Researcher: A phenylalanine on a loop, beside a stretch of hydrophobic helical surface, marks this site on a type III secretion-associated chaperone from Escherichia coli.

The target sequence is MHMHSTTMKKGNITDAEIYYKFLCIYAFENHEYLKDFASVCQPKKKYQQAYDLYKLSYNYFPYDDYSVIYRMGQCQIGAKNIDNAMQCFYHIINNCEDDSVKSKAQAYIELLNDNSEDNG

The starting design, a 92-residue minibinder, is GLEDLMKAVDELNETAKALMPVKKEIKRRGENSTDGDSVALRRFFRRAFLGFLIIFVILKQDIKEIIDASGSKDAKKLLKYLDRIKARLDNA

Backbone model:
């Protein structure tokens, strides 16, 4: 059962969080549940928790590594850890073969540099 | 509440205490040993430690929310205790 998009509407994010929290505890071998749990934590602005969950997914289940690293970078921006976010995006640039993912990471690198520099 | 979180953190501490001798035995056997028992022990530890980390991440956020809402001294102490539990297991 996939409740993610429906439960995210309005006040249902809490129900989705409880649901995926439960699934992670009882079916933690399914890496998709870790990513799903993290993805409901992000809109609730629980950025460190989301980052930690994505990192567990990355460390234990290397499937879709660069997609997870990209979301880790997004979480670090939300947590205001800009240097760590840049490390995530540069890791993608330097190691990922998927041009679409690299292009998204490059866009964040440029955005973050523009916000930190006068010559944008 | 905070009393339920304190109980959960104590239970996680018991899990950490049970995992420390497993981690030490893995190191004693050699982390790269290829015999079936050593491989099984590392696989068991890897799986148990993931379960520990998931609960750790959940509890840490729940405690932080109490701190943010109330500034509770007891919640701040509980967070330090939780972090110490993980540090001990990491350093075992």
């Amino acid at each position: 059962m996939h409740m993610h998009s429906t439960t995210m509407k309005k006040g249902n994010i809490t129900d989705a969080e409880i649901y995926y929290k439960f699934l992670c505890i009882y079916a933690f071998e399914n890496h998709e549940y870790l990513k799903d749990f993290a993805s409901v934590c992000q809109p609730k602005k629980k950025y460190q928790q989301a980052y930690d969950l994505y990192k567990l997914s990355y460390n234990y289940f290397p499937y879709d590594d660069y997609s997870v690293i990209y979301r880790m970078g997004q979480c670090q921006i939300g947590a205001k850890n800009i240097d760590n976010a840049m490390q995530c995006f540069y890791h993608i640039i330097n190691n990922c073969e998927d041009d679409s993912v690299k292009s998204k990471a490059q866009a964040y690198i440029e955005l973050l540099n523009d916000n930190s520099e006068d010559n944008g | 509440g905070l009393e339920d979180l304190m109980k959960a953190v104590d239970e996680l501490n018991e899990t950490a205490k049970a995992l420390m001798p497993v981690k030490k035995e893995i190191k004693r056997r050699g982390e790269n040993s290829t015999d079936g028992d050593s491989v099984a022990l590392r696989r068991f530890f890897r799986r148990a430690f993931l379960g520990f980390l998931i609960i750790f991440v959940i509890l840490k956020q729940d405690i932080k929310e109490i701190i943010d809402a109330s500034g509770s001294k007891d919640a701040k102490k509980l967070l330090k205790y939780l972090d110490r539990i993980k540090a001990r297991l990491d350093n075992a």

How do they meet?

Modeller: The structures and binding changes here are all computed predictions, not observations. The binder uses its second helix, laying L50, L53, I54, V57 and I58 against the target. Its R46 meets target Y60, R47 reaches target F28 and E29, and farther along, Q61 and E65 meet target K46.

Researcher: Each trial mutates the baseline, the best binder so far. What does L53D, in helix 2, do?

Modeller: It comes out level in the prediction and is not kept. Leucine rests against target L56 and Y60, while aspartate still touches L56 and hydrogen-bonds to Y60. The polar bond may offset the lost hydrophobic contact.

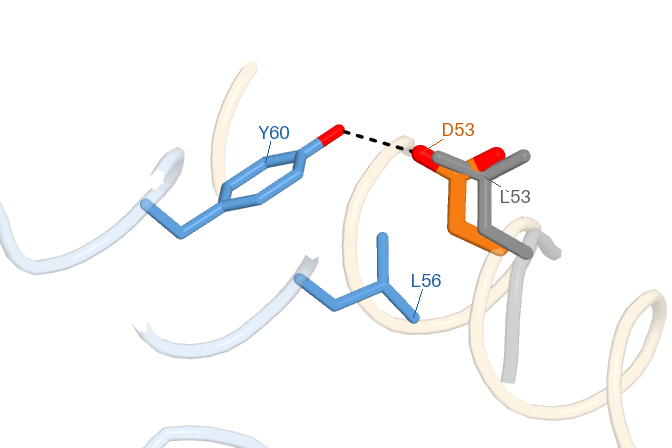
Binder L53D beside target L56 and Y60, with the old side chain gray, the new one orange and target residues blue. Only one of the repeated predictions is pictured each time, with dashes for its possible hydrogen bonds; the discussion ignores those that don't recur across predictions.

Researcher: And G51R, on the same helix?

Modeller: That comes out ahead in the prediction and becomes the baseline. Glycine only grazes target F28, whereas arginine lies against it. The long side chain probably helps by covering more of the aromatic ring, and may also steady the helix.

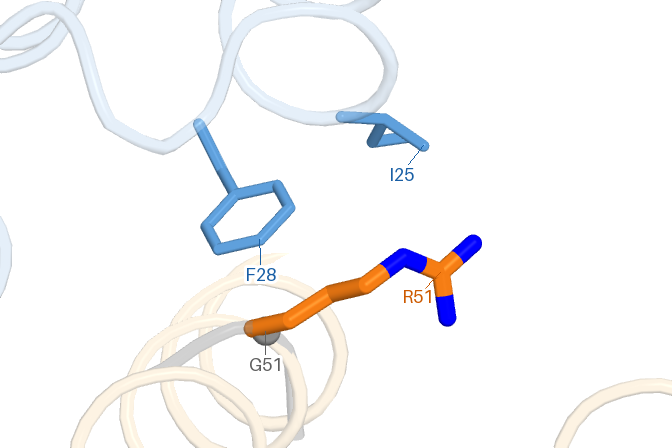
Binder G51R with target I25 and F28.

Researcher: What about L50A, L53T, V57K and I58F together, along the contact face?

Modeller: The variant falls far behind, with no reliable predicted placement on the target. In the baseline, L50 sits among target F28, L56, Y60 and F61, and the other three also make close contacts. Shrinking the leucines, adding charge and inserting a ring could each hurt, but their effects cannot be separated.

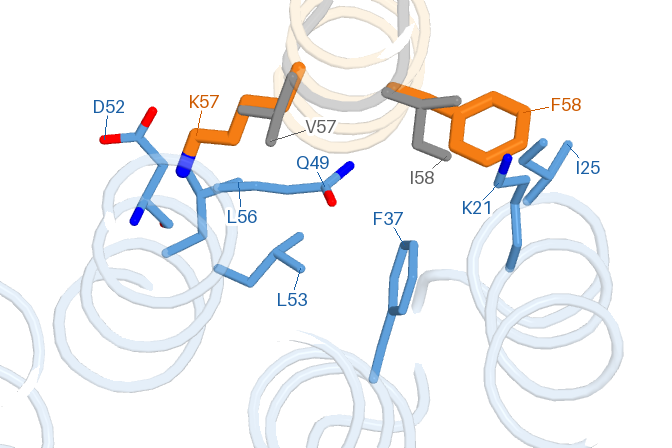
Binder I58F and V57K, laid onto the earlier design's pose, with target K21, I25, F37, Q49, D52 and L53.

Researcher: How do L50F and V57Q fare?

Modeller: The prediction puts them far behind. F50 keeps the leucine's partners and adds target L34, but Q57 only brushes target D52, where valine fitted against Q49, D52 and L53. Binder I54 also loses target L34, and Q61 loses target K46. Extra bulk or misplaced polarity may be shifting the helix.

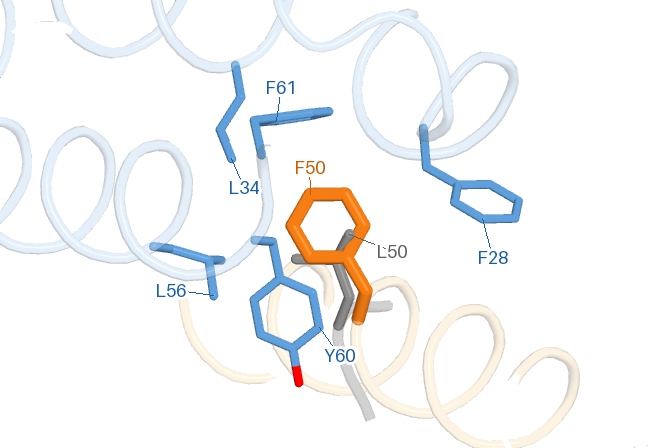
Binder L50F among target F28, L34, L56, Y60 and F61.

Researcher: What happens with F44P and F49R, also in helix 2?

Modeller: The pair comes out ahead in the prediction, and both join the baseline. Position 44 has no lasting target contact, and position 49 only skims target Y60, before and after. The contacts do not explain the gain, and neither mutation can take sole credit.

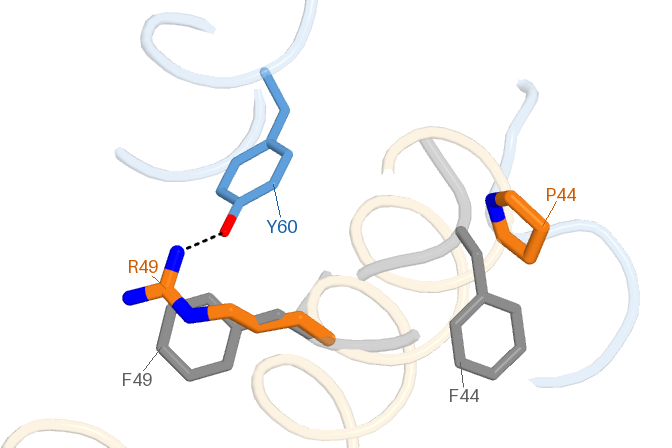
Binder F49R and F44P, with target Y60.

Researcher: Suppose L53D comes with K60R, two turns along the helix?

Modeller: The predicted result is a tie, so the baseline stands. D53 again exchanges hydrophobic contact with target Y60 for a hydrogen bond. Neither lysine nor arginine at binder position 60 engages the target steadily here.

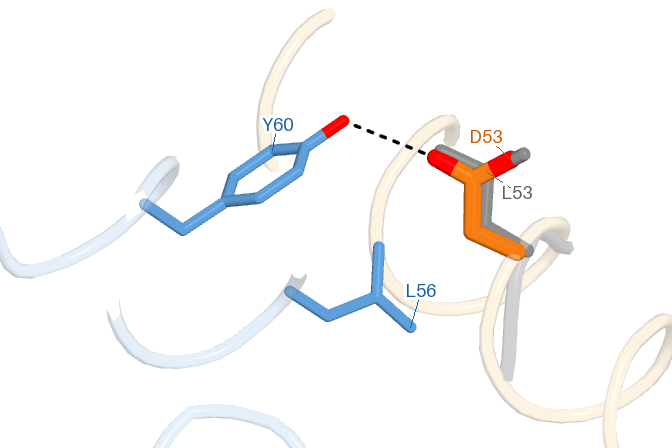
Binder L53D next to target L56 and Y60.

Researcher: What does I54M do, in the middle of the interface?

Modeller: On its own, it lands far behind in the prediction. Methionine keeps isoleucine's contacts with target C24, F28 and L34 and adds I25, but binder R47 comes off target F28. The compact, branched isoleucine probably fits this hydrophobic patch better than a longer, flexible chain. Touching more residues need not mean fitting better.

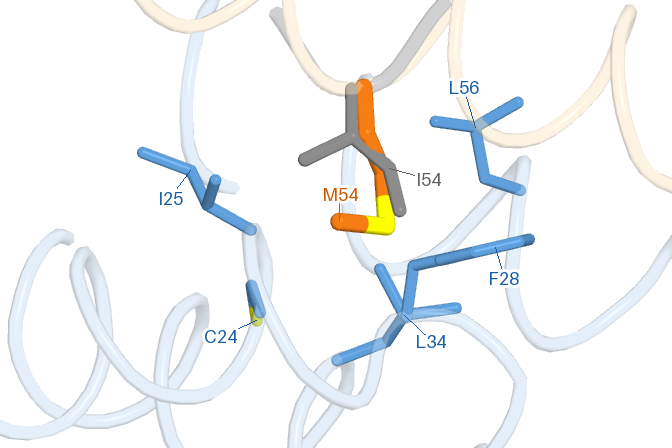
Binder I54M among target C24, I25, F28, L34 and L56.

Researcher: And T15V in helix 1, with R42K, R49K and E65D in helix 2?

Modeller: They come out behind in the prediction. Positions 15 and 42 stay off the target, 49 still grazes target Y60, and D65 keeps the salt bridge to target K46. The shorter aspartate might form that bridge less comfortably, but the contacts show no clear cause.

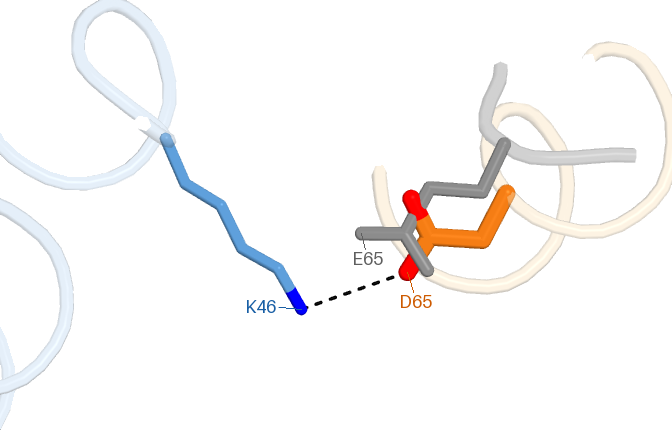
Binder E65D with target K46.

Researcher: How about the loop mutation T34E alongside L53D?

Modeller: The prediction hardly moves, and neither is kept. Binder position 34 finds no stable partner either way, while D53 touches target L56 and hydrogen-bonds to Y60, as in its earlier trials.

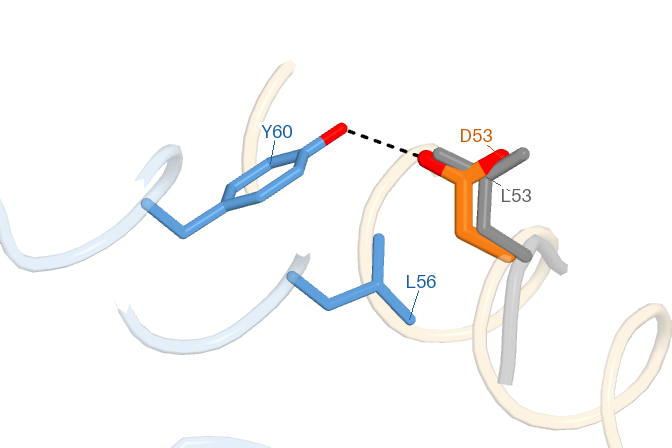
Binder L53D facing target L56 and Y60.

Researcher: What of F45Y, in helix 2?

Modeller: It draws level in the prediction, leaving the baseline as it is. Neither ring holds a contact with the target, so the added hydroxyl has no evident role at the interface.

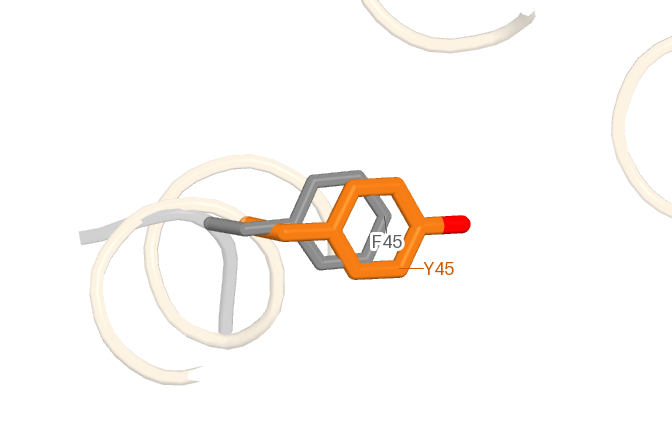
Binder F45Y, with no target residue near enough to draw.

Researcher: And R49Y with R51S?

Modeller: In the prediction, that pair falls behind. Tyrosine skims target Y60 just as arginine did, and serine still touches target F28. Serine may cover less of the ring than arginine, although the mutation at 49 could also be responsible.

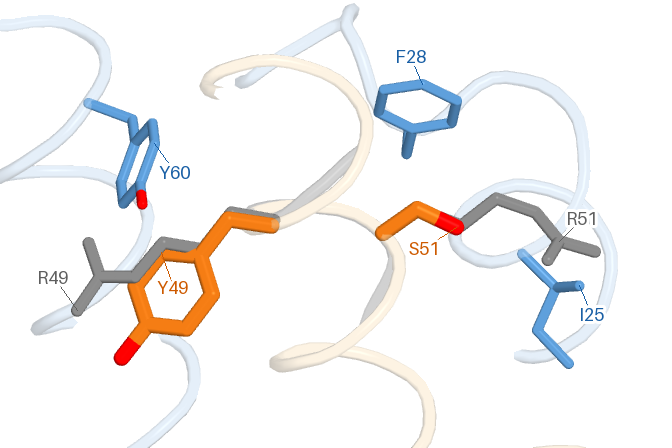
Binder R51S and R49Y with target I25, F28 and Y60.

Researcher: What comes of K60R with K73E, which is in helix 3?

Modeller: They come out even with the baseline in the prediction and are set aside. Neither position has a steady hold on the target before or after, which may be why even a charge reversal is tolerated.

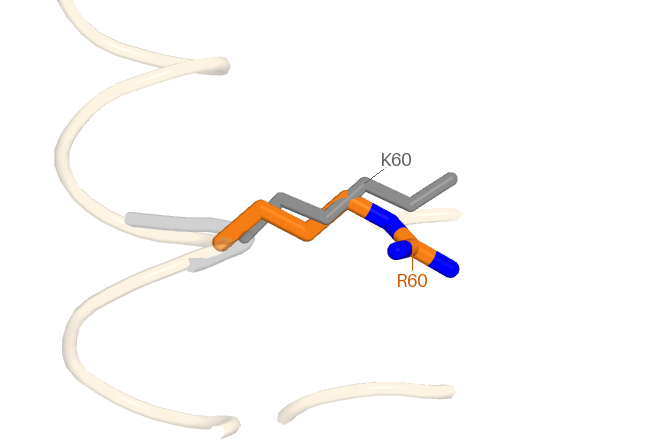
Binder K60R, with no target residue close enough to show.

Researcher: Take R47S, R51G and Q61S on the contact helix, plus D83K in helix 3.

Modeller: That set comes out far behind in the prediction. S47 has a hydrogen bond to target E29 in place of a salt bridge, and G51 nearly lets go of target F28. S61 hydrogen-bonds to target Q49 but leaves K46, while binder position 83 stays uninvolved. Binder K60 gains a salt bridge to target D52, but binder D62 loses one to target K21. The combined losses probably outweigh the new bonds.

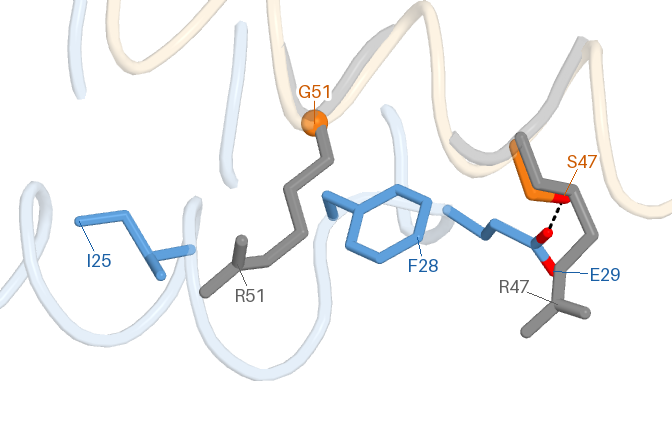
Binder R47S and R51G with target I25, F28 and E29.

Researcher: What about R47V, L50M, I58T and E65F, all facing the target?

Modeller: These drop far behind, and the prediction gives no trustworthy bound arrangement. The mutations remove the charges that paired with target E29 and K46, alter the leucine among the target's aromatic rings, and put a smaller, polar residue where I58 met target K21, I25 and F37. Any of them could contribute.

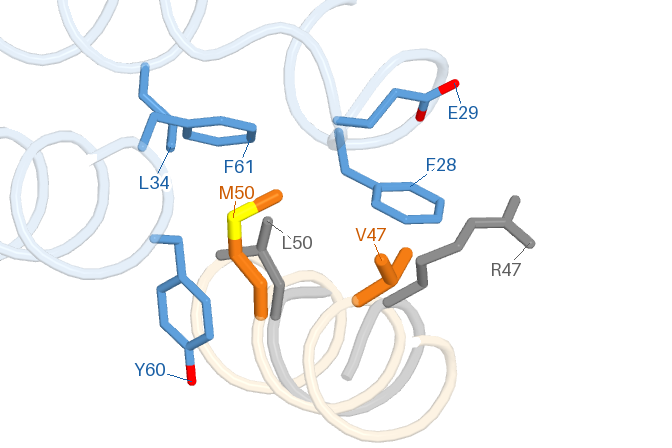
Binder L50M and R47V with target F28, E29, L34, Y60 and F61.

Researcher: And E3P in helix 1, with P44F, R51G and D62E in helix 2?

Modeller: The prediction leaves this variant far behind. Positions 3 and 44 remain off the target, and E62 preserves the salt bridge to target K21. The visible loss is at target F28, which glycine scarcely reaches. That agrees with the earlier gain from G51R, though the other mutations may add to the cost.

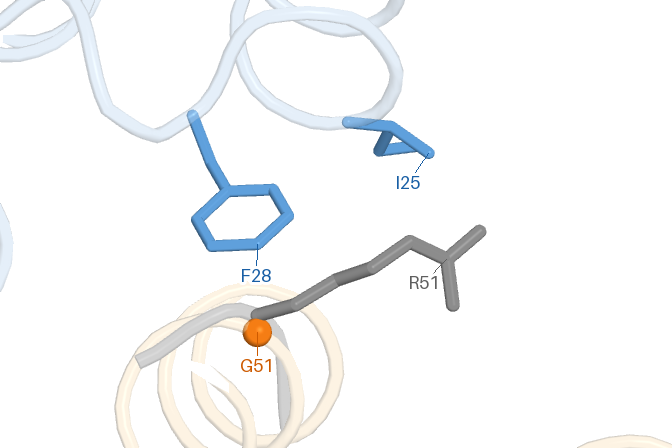
Binder R51G beside target I25 and F28.

Researcher: What does R49K do alone?

Modeller: It ties in the prediction, so R49 stays. Both positively charged side chains merely brush target Y60. This suggests that R49K alone does not account for the setback in the trial with T15V, R42K and E65D.

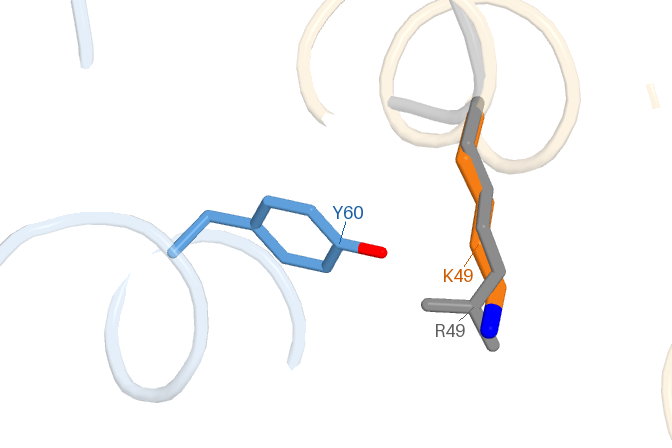
Binder R49K near target Y60.

Researcher: How does L53D fare with D83N?

Modeller: The two come out about level in the prediction and are not adopted. D53 makes its usual hydrogen bond to target Y60 while staying against L56, and binder position 83 has no steady contact with or without its charge.

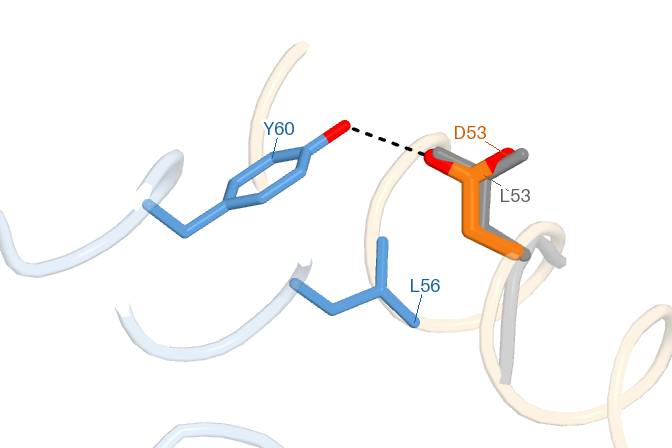
Binder L53D alongside target L56 and Y60.

Researcher: And N32D, in a loop, combined with L53D, K60R and D83N?

Modeller: This combination comes out ahead in the prediction, and all four enter the baseline. D53 hydrogen-bonds to target Y60, and R60, unlike the lysine it replaces, lies against target Q48 and forms a salt bridge with D52. Positions 32 and 83 stay off the target. The new bridge plausibly helps, but K60R made no such contact in its earlier trials. N32D is the only new mutation and is not tested alone, so the gain belongs to the set.

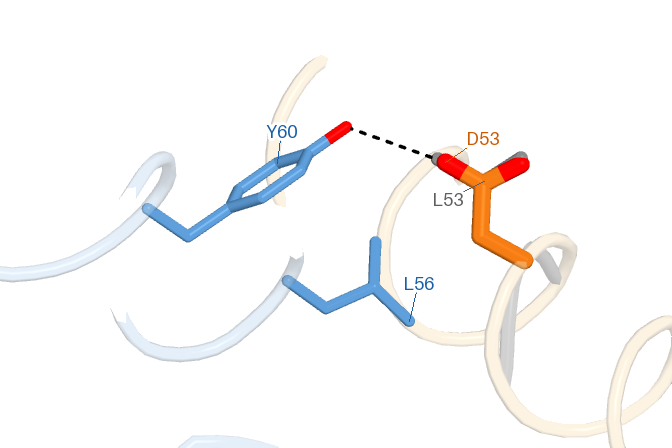
Binder L53D shown with target L56 and Y60.

Researcher: What happens with R46F and V57F, both on the contact helix?

Modeller: They fall far behind in the prediction. R46 hydrogen-bonds to the backbone of target N59 and Y60, which the phenylalanine side chain cannot do, and F46 hardly reaches Y60. F57 touches target D52 and L56, giving up valine's contacts with target Q49 and L53, including a backbone hydrogen bond to Q49. Binder L50 also loses target L56, and R60 loses target Q48, so the ring at 57 may be too bulky.

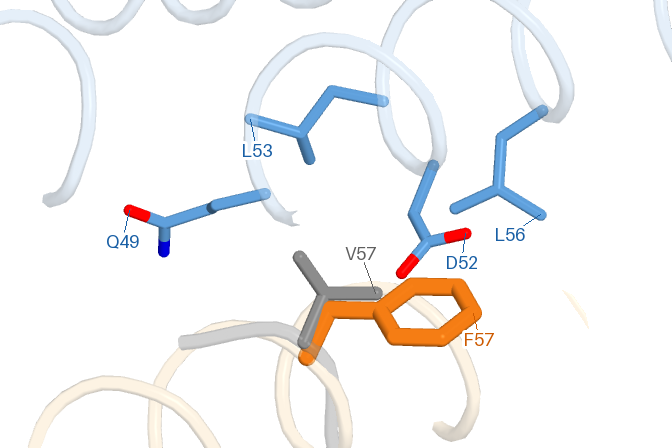
Binder V57F with target Q49, D52, L53 and L56.

Researcher: Which design is best overall?

Modeller: The one carrying N32D, F44P, F49R, G51R, L53D, K60R and D83N. It comes out far ahead of the start in the prediction, with a confidently modelled interface.

Its sequence is GLEDLMKAVDELNETAKALMPVKKEIKRRGEDSTDGDSVALRRPFRRARLRFDIIFVILRQDIKEIIDASGSKDAKKLLKYLNRIKARLDNA

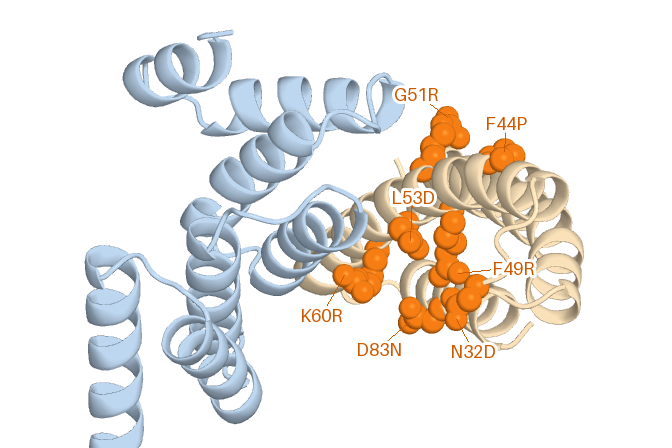
The whole final complex, with the target pale blue, the binder pale orange and side chains that differ from the start as orange spheres.

Researcher: So what does this target want from a binder?

Modeller: The predictions favor one helix with a closely fitted aliphatic centre. That means L50 among target F28, L56, Y60 and F61; I54 against target C24, F28 and L34; V57 against target Q49, D52 and L53; and I58 against target K21, I25 and F37. Binder position 53 accepts leucine or aspartate.

Around that centre, they favor arginines: R46 for the target backbone at N59 and Y60, R47 for target E29 and F28, R51 for target F28 and, in the final combination, R60 for target D52. Binder Q61 rests on target K46 and Q49, while the acidic D62 and E65 pair with target K21 and K46.

They argue most directly against methionine at 54 and glycine at 51. Replacing L50 or I58, putting a larger residue at 57, or removing R46 or R47 also looks risky, though that evidence comes only from combined mutations.